# Fitting a minibinder to a DUF5776 domain

How can a small protein grip a surface that mixes exposed strand backbone, oily patches and polar loops? Backbone needs hydrogen-bond partners, oily patches need covering, and polar groups need compensation for the water they lose. This site poses that problem on a DUF5776 domain-containing protein from Levilactobacillus brevis.

Target sequence: MYRDVQFTKQNRRHWYQRQPQTKRPQFVVTGYARTKAGTLRYQIHDVNHHSATDGQRGYITANSKFVMPTYYQTAPKRIKVISPHGVNAYRQINLTQKKRHYRVGTTITVKAIKSYHLTTRLVLSNGTYVTANKILVAKK

Starting binder, 86 residues: MEREEAEFRRIYRRVRRELPDAKPSDFASALRKELSSSGSPRLQALASIEVVVPDDMSPDEIFRRLLRIFEATRGGRILAIVQLRN

Computed backbone of the complex, before any changes:
């Protein structure tokens, strides 16, 4: 994360080390900016409590080689639960009214995907909703 | 204090009082459930963002983390939620 749109060693706030999929830091994007050369940057709030930059504002690359959506954008056919605490299937798209619990390692067949605010939800054949968060479930 | 922030703080205090000894993940889940059930679209949007909570995080630290995300929604603008690739 950087203090300015131009990425230099002098304006770098933090270098995020490579992490396992379940521990990757999350950012909320609050704006876009461009360098003088026209390169797109994400203006972000760092919301990770374990990061040295927690609560700070800054810029990160918008390059899809290094950044991706936290939630699946297209429905995978199958997912594996990777959260150590498991995941639940819920009757409501806001992930309330628990119907079933799936433990870590379980494979789940996905019927569809729906948007909910800036997230998505995976829809199962019985019409229940599961998180599409890539740190909780993985495309199989 | 704006009305939605006051509602968020009221919900936090209620959940903390009802679950004084809950594990951090159970506390966060209960808090998210109450925020999801509020009538405020801004609080519903906050609750939609899932956050992994370490086993040693206090309710106050959980609240402060969520409050930072909530403050980032000021003016109604979170544009995307992203993470780093491998």
């Amino acid at each position: 994360m950087y203090r300015d749109v131009q990425f230099t060693k002098q304006n770098r706030r933090h270098w995020y080390q490579r992490q396992p999929q379940t521990k990757r830091p999350q950012f909320v994007v609050t704006g876009y900016a461009r360098t003088k050369a026209g390169t797109l940057r994400y203006q972000i709030h760092d919301v990770n409590h374990h990061s040295a930059t927690d609560g700070q504002r800054g810029y990160i690359t918008a390059n899809s080689k290094f950044v991706m959506p936290t939630y699946y954008q297209t429905a995978p056919k199958r997912i594996k639960v990777i959260s150590p605490h498991g995941v639940n299937a819920y009757r409501q798209i806001n992930l309330t009214q628990k119907k079933r619990h799936y433990r870590v390692g379980t494979t789940i067949t996905v019927k569809a995907i729906k948007s909910y605010h800036l997230t998505t939800r995976l829809v199962l054949s019985n019409g229940t909703y599961v998180t599409a968060n890539k740190i909780l479930v993985a495309k199989k | 204090m704006e009305r939605e922030e006051a509602e968020f703080r009221r919900i936090y205090r209620r959940v903390r009082r009802e679950l004084p000894d809950a594990k951090p993940s159970d506390f966060a889940s209960a808090l998210r459930k109450e925020l999801s059930s509020s009538g405020s679209p801004r609080l519903q949007a906050l609750a939609s963002i899932e956050v992994v909570v370490p086993d040693d995080m206090s309710p106050d630290e959980i609240f402060r983390r969520l409050l930072r995300i909530f403050e980032a929604t000021r003016g109604g603008r979170i544009l995307a939620i992203v993470q780093l690739r491998n």

All structures and binding outcomes here are computed by a model, not measured. Each step mutates the baseline, meaning the best design so far.

## Step 1: R32->E, K33->W

Suppose someone swapped in R32->E and K33->W. Would that be an upgrade for binding?

No, a large predicted downgrade, and the baseline stays. In the binder's second helix, R32 hydrogen-bonds to the backbone of target N94 and L95, while K33 grazes target T96. The variant cannot be placed reliably, so its contacts are unknown. Glutamate cannot donate hydrogen bonds as arginine does, but the bulky tryptophan may share the blame.

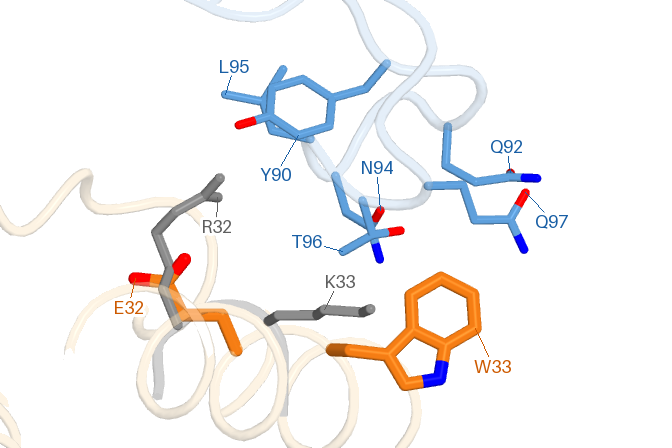
R32->E and K33->W near target N94, L95 and T96, with old side chains gray, new ones orange and target residues blue. Each close-up shows one of several predicted models, with close polar atoms joined by dashes; the description keeps to bonds found in a majority of the models.

## Step 2: S36->D, E50->D, A80->N

Does the S36->D, E50->D, A80->N variant enhance binding to the target?

Yes, it enhances predicted binding and becomes the baseline. In the second helix, D36 adds hydrogen bonds to target N94 and Y116. In a loop, D50 keeps glutamate's bonds to target Y71 and T131 and adds N133. On the binder's strand, N80 pairs with target V29 as alanine does. The richer polar network plausibly explains the gain, though no mutation is isolated.

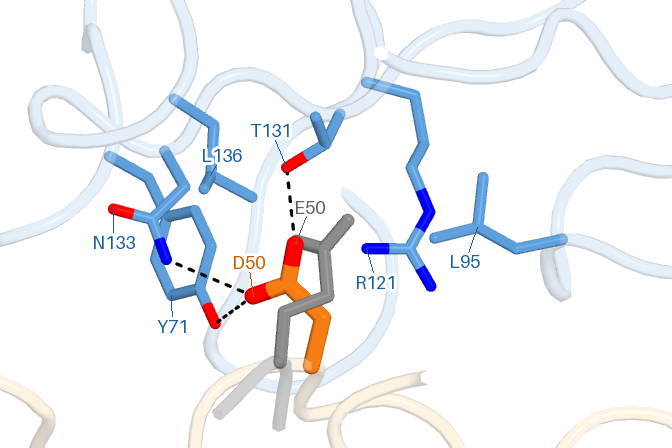
E50->D beside target Y71, T131 and N133.

## Step 3: A30->G, K33->E

Do A30->G and K33->E help or hurt?

Neither, by prediction, so the baseline stands. Both sit in the second helix. Position 30 has no lasting target contact either way, and E33 rests against target T96, which lysine only brushes. Even a charge reversal seems to matter little at this fringe.

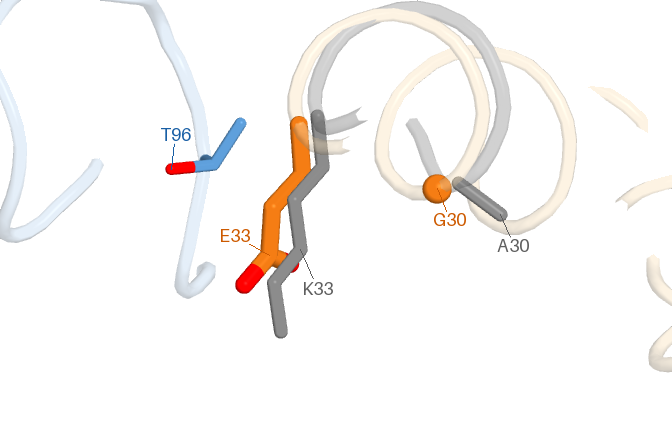
A30->G and K33->E, shown with target T96.

## Step 4: S25->D, K33->E, A45->E

Do S25->D, K33->E and A45->E make this binder stickier?

Yes, stickier in the model, and all three carry forward. In the second helix, previously unengaged position 25 now hydrogen-bonds to target N88 and forms a salt bridge with target K98, as does binder D26 with that lysine. E33 remains peripheral, and E45, in the third helix, touches target H117 less than alanine does. Acid meeting lysine is the likeliest benefit.

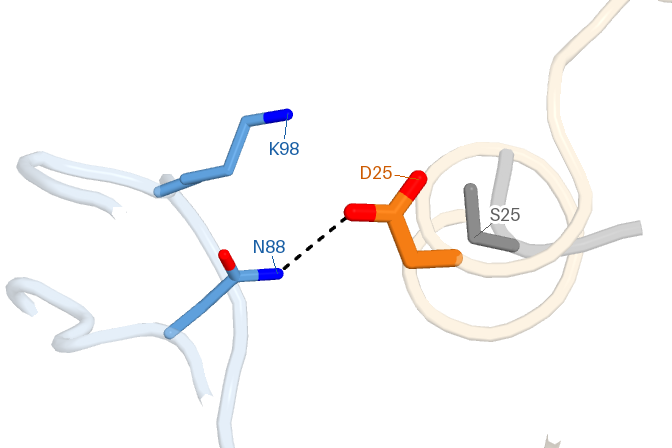
S25->D with target N88 and K98.

## Step 5: D26->S, L79->G

Does the D26->S, L79->G variant hold on to the target more tightly?

Seemingly not; its predicted grip loosens greatly, and it is dropped. S26 gives up the salt bridge to target K98. Strand residue L79 pairs its backbone with target V29 and lies across V29 through Y32, whereas glycine loses the pairing and most of that contact. Its flexibility may fray the strand.

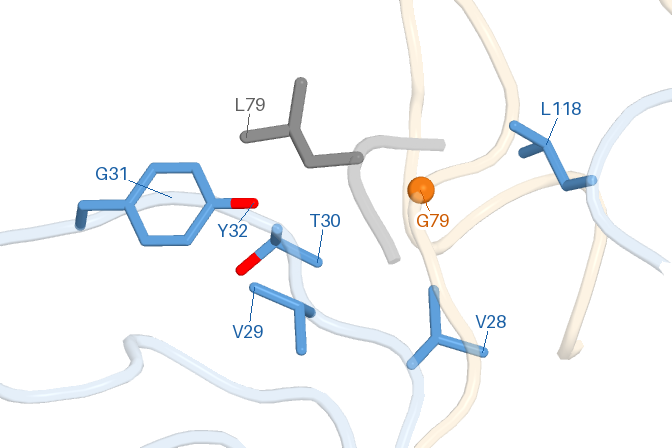
L79->G against target V29, T30, G31 and Y32.

## Step 6: V82->G, R85->G

True or false: V82->G with R85->G strengthens binding.

False; predicted binding gets far weaker, and the baseline holds. Strand residue V82 nestles against target F27, V29 and Y42. R85, just past the strand, lies along target K65, F66 and M68 and bonds to the S64 backbone. The glycines lose these contacts but keep their own backbone hydrogen bonds, suggesting that pairing alone is insufficient.

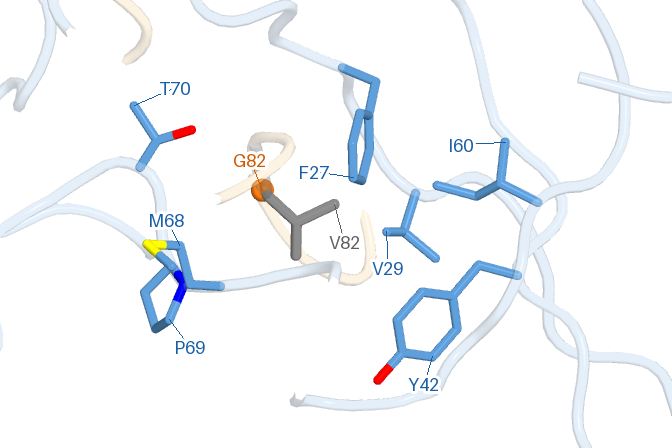
V82->G facing target F27, V29 and Y42.

## Step 7: D26->K, A72->H

Would swapping in D26->K and A72->H be an upgrade?

Yes, a predicted upgrade, and the new baseline. In the fourth helix, H72 keeps alanine's contacts with target H45 and R57 and adds a hydrogen bond to H45. Binder D55 also gains one to target Y90. K26 forfeits the bridge to target K98, so that bridge appears dispensable, pointing to L79->G as the likelier culprit in step 5.

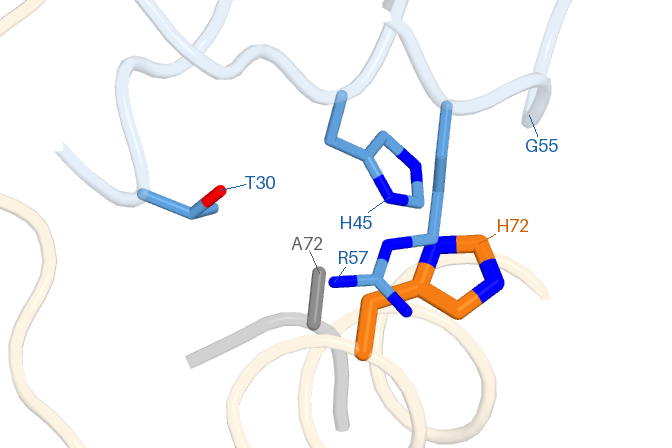
A72->H near target H45 and R57.

## Step 8: R32->Y, S48->R, I49->Y

Does the R32->Y, S48->R, I49->Y variant enhance binding?

No, it sharply reduces predicted binding and is discarded. Y32 loses arginine's bond to the target L95 backbone. In the third helix, R48 bonds to target H117 but gives up serine's contacts with target Y116 and R121. Loop residue Y49 reaches target V47. Binder D25, D50 and D55 also lose polar links, hinting that the bulkier groups shift the fit.

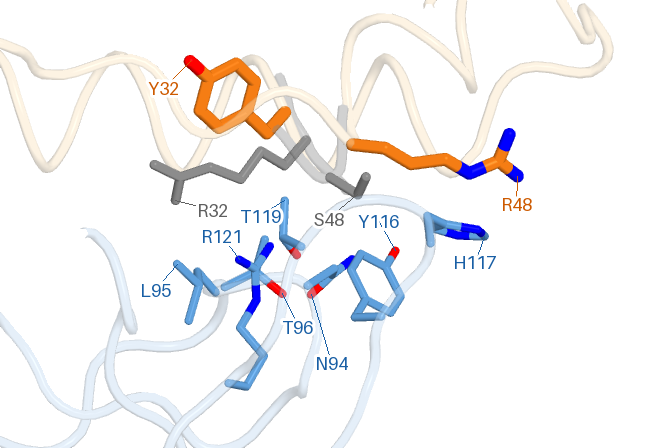
R32->Y and S48->R with target L95, Y116, H117 and R121.

## Step 9: D50->L, Q83->D

Do D50->L and Q83->D help or hurt?

They hurt badly in the prediction, leaving the baseline unchanged. No trustworthy complex emerges. Leucine cannot reproduce D50's side-chain hydrogen bonds. Strand residue Q83 bonds to target Q26 and touches M68, T70 and K134, which a shorter aspartate may struggle to span. Either mutation could be responsible.

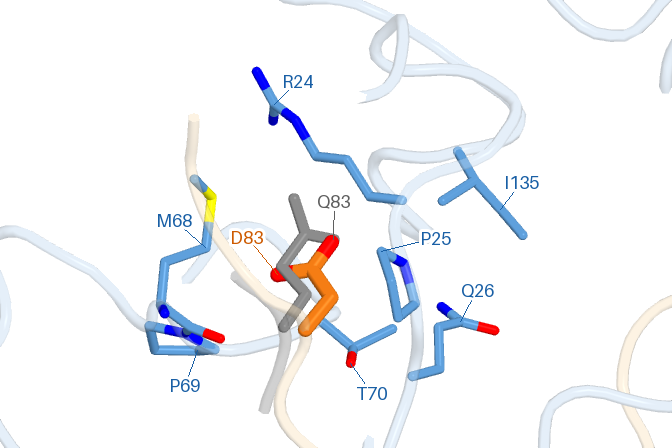
Q83->D among target Q26, M68 and T70.

## Step 10: D25->E, Q44->N, N86->T

Do D25->E, Q44->N and N86->T make the binder stickier?

No, less sticky in the model, so none is kept. E25 retains the charge but loses the bonds to target N88 and K98, suggesting that length matters. Terminal T86 trades a hydrogen bond with target R24 for backbone pairing with target Q19. Position 44, in the third helix, only skims target H117 either way.

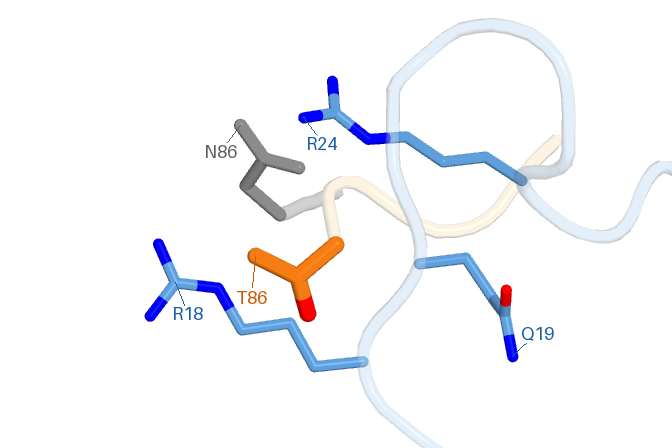
N86->T near target Q19 and R24.

## Step 11: D50->T, D56->L, I69->S

Does the D50->T, D56->L, I69->S variant hold on more tightly?

Seemingly not; its modelled grip is much looser, and it is set aside. T50 loses the whole network with target Y71, T131 and N133. In the fourth helix, small S69 no longer reaches target H45. Loop residue L56 touches target H85 as aspartate does, making the other mutations likelier causes.

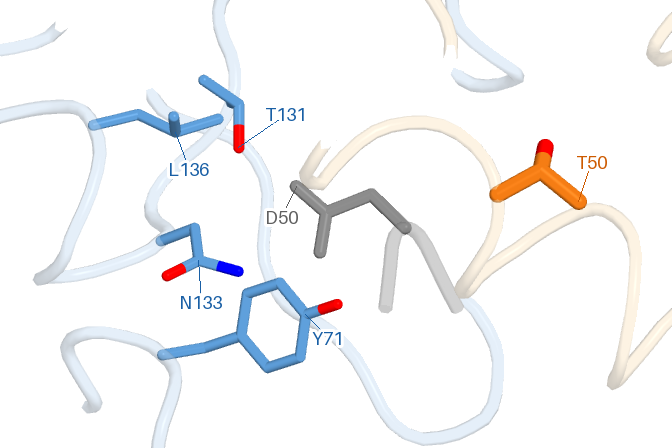
D50->T with target Y71, T131 and N133.

## Step 12: S29->D, D50->E, H72->A

True or false: S29->D, D50->E and H72->A together strengthen binding.

False; predicted binding gets weaker, and the baseline remains. E50 keeps target T131 and gains a salt bridge with R121, but lets go of Y71 and N133. A72 exchanges target H45 and R57 for T30, while position 29, in the second helix, stays marginal. The new bridge apparently does not repay the losses.

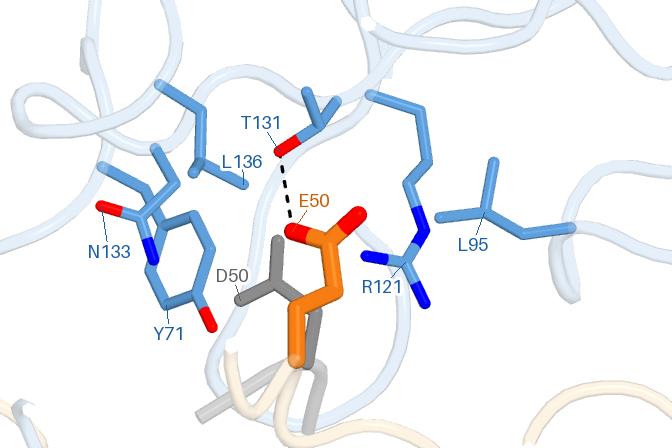
D50->E among target Y71, R121, T131 and N133.

## Step 13: T73->S, L79->R, L84->E

Suppose someone swapped in T73->S, L79->R and L84->E. Is that an upgrade?

No, a steep predicted downgrade that is not retained. Both strand positions keep their backbone pairing, but R79 loses target T30 and G31, and E84 loses target F27. In the fourth helix, S73 slackens contact with target T30. Charges probably suit these largely nonpolar surfaces less well than leucines do.

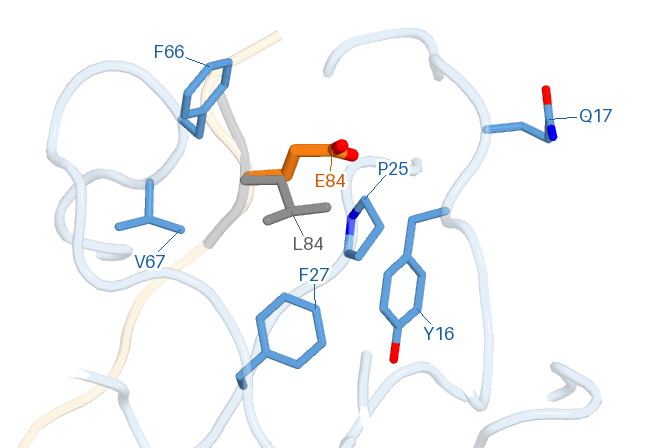
L84->E beside target Y16, P25 and F27.

## Step 14: I69->V, R77->T

Does the I69->V, R77->T variant enhance binding?

No, it reduces predicted binding, so the baseline stays. V69 still touches target H45, and loop position 77 remains at the margin near target T30. The contacts offer no clear explanation.

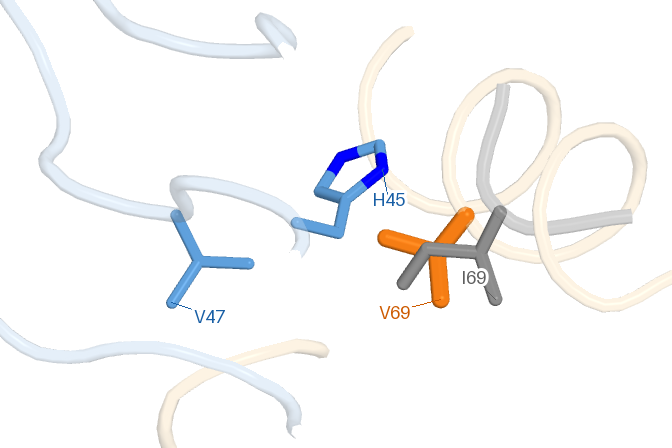
I69->V with target H45 and V47.

## Step 15: D50->Q, L79->V

Do D50->Q and L79->V help or hurt?

They hurt greatly, the model predicts, and both are dropped. Q50 can form hydrogen bonds, yet holds none of aspartate's partners. V79 keeps its pairing with target V29 but loses T30 and G31. Being polar at 50 and oily at 79 seems insufficient without the matching charge or shape.

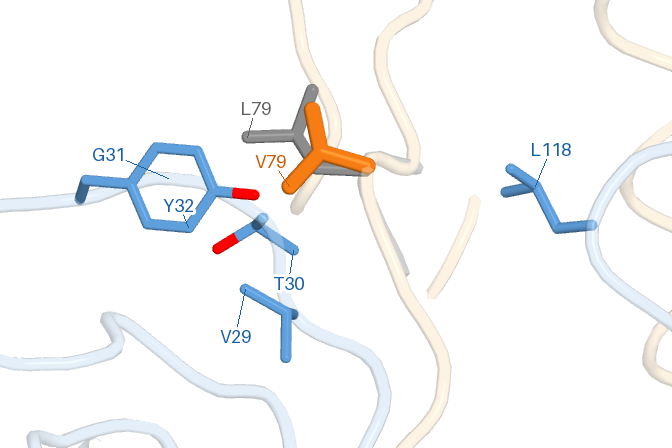
L79->V along target V29, T30, G31 and Y32.

## Step 16: S48->Q, H72->Y, V82->F

Do S48->Q, H72->Y and V82->F make the binder stickier?

No, far less sticky by prediction, so the baseline is kept. Q48 gains target L118 and T119 but loses the backbone bond to R121. Y72 drops the hydrogen bond to target H45. F82 shifts its side-chain contacts from target F27 and V29 toward M68 and P69, perhaps because the ring outgrows valine's niche.

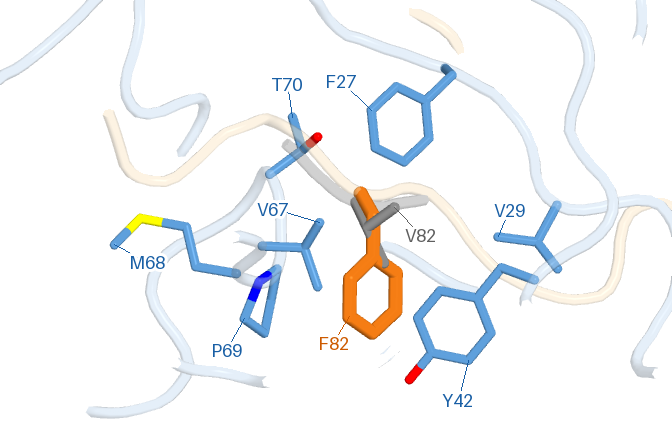
V82->F among target F27, V29, Y42, M68 and P69.

## Which design comes out best?

The step 7 design does, with far better predicted binding than the start and a confidently modelled interface. It carries S25->D, D26->K, K33->E, S36->D, A45->E, E50->D, A72->H and A80->N.

Final binder: MEREEAEFRRIYRRVRRELPDAKPDKFASALREELDSSGSPRLQELASIDVVVPDDMSPDEIFRRLLRIFEHTRGGRILNIVQLRN

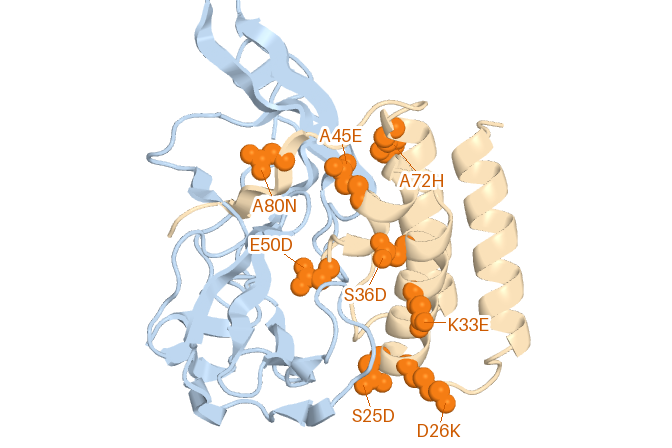
The final complex, with the target pale blue, the binder pale orange and side chains that differ from the start as orange spheres.

## What does this target want?

The predictions favor a binder strand and tail, positions 79 to 85, that pair with target backbone around F27 to V29 and F66 to T70. They favor medium-sized nonpolar side chains at L79, V82 and L84, with longer polar ones at Q83 and R85.

Around that strand, they favor short acids: D50 for target Y71, T131 and N133, D36 for N94 and Y116, and D25 for N88 and K98. The binder also does best with a hydrogen-bond donor at R32, a small residue at S48, and nonpolar I69 and hydrogen-bonding H72 against target H45.

Since mutations come in groups, these preferences are inferences. The predictions argue against glycine in the paired segment, charges replacing its leucines, bulk at 48 or 82, and neutral residues at 50.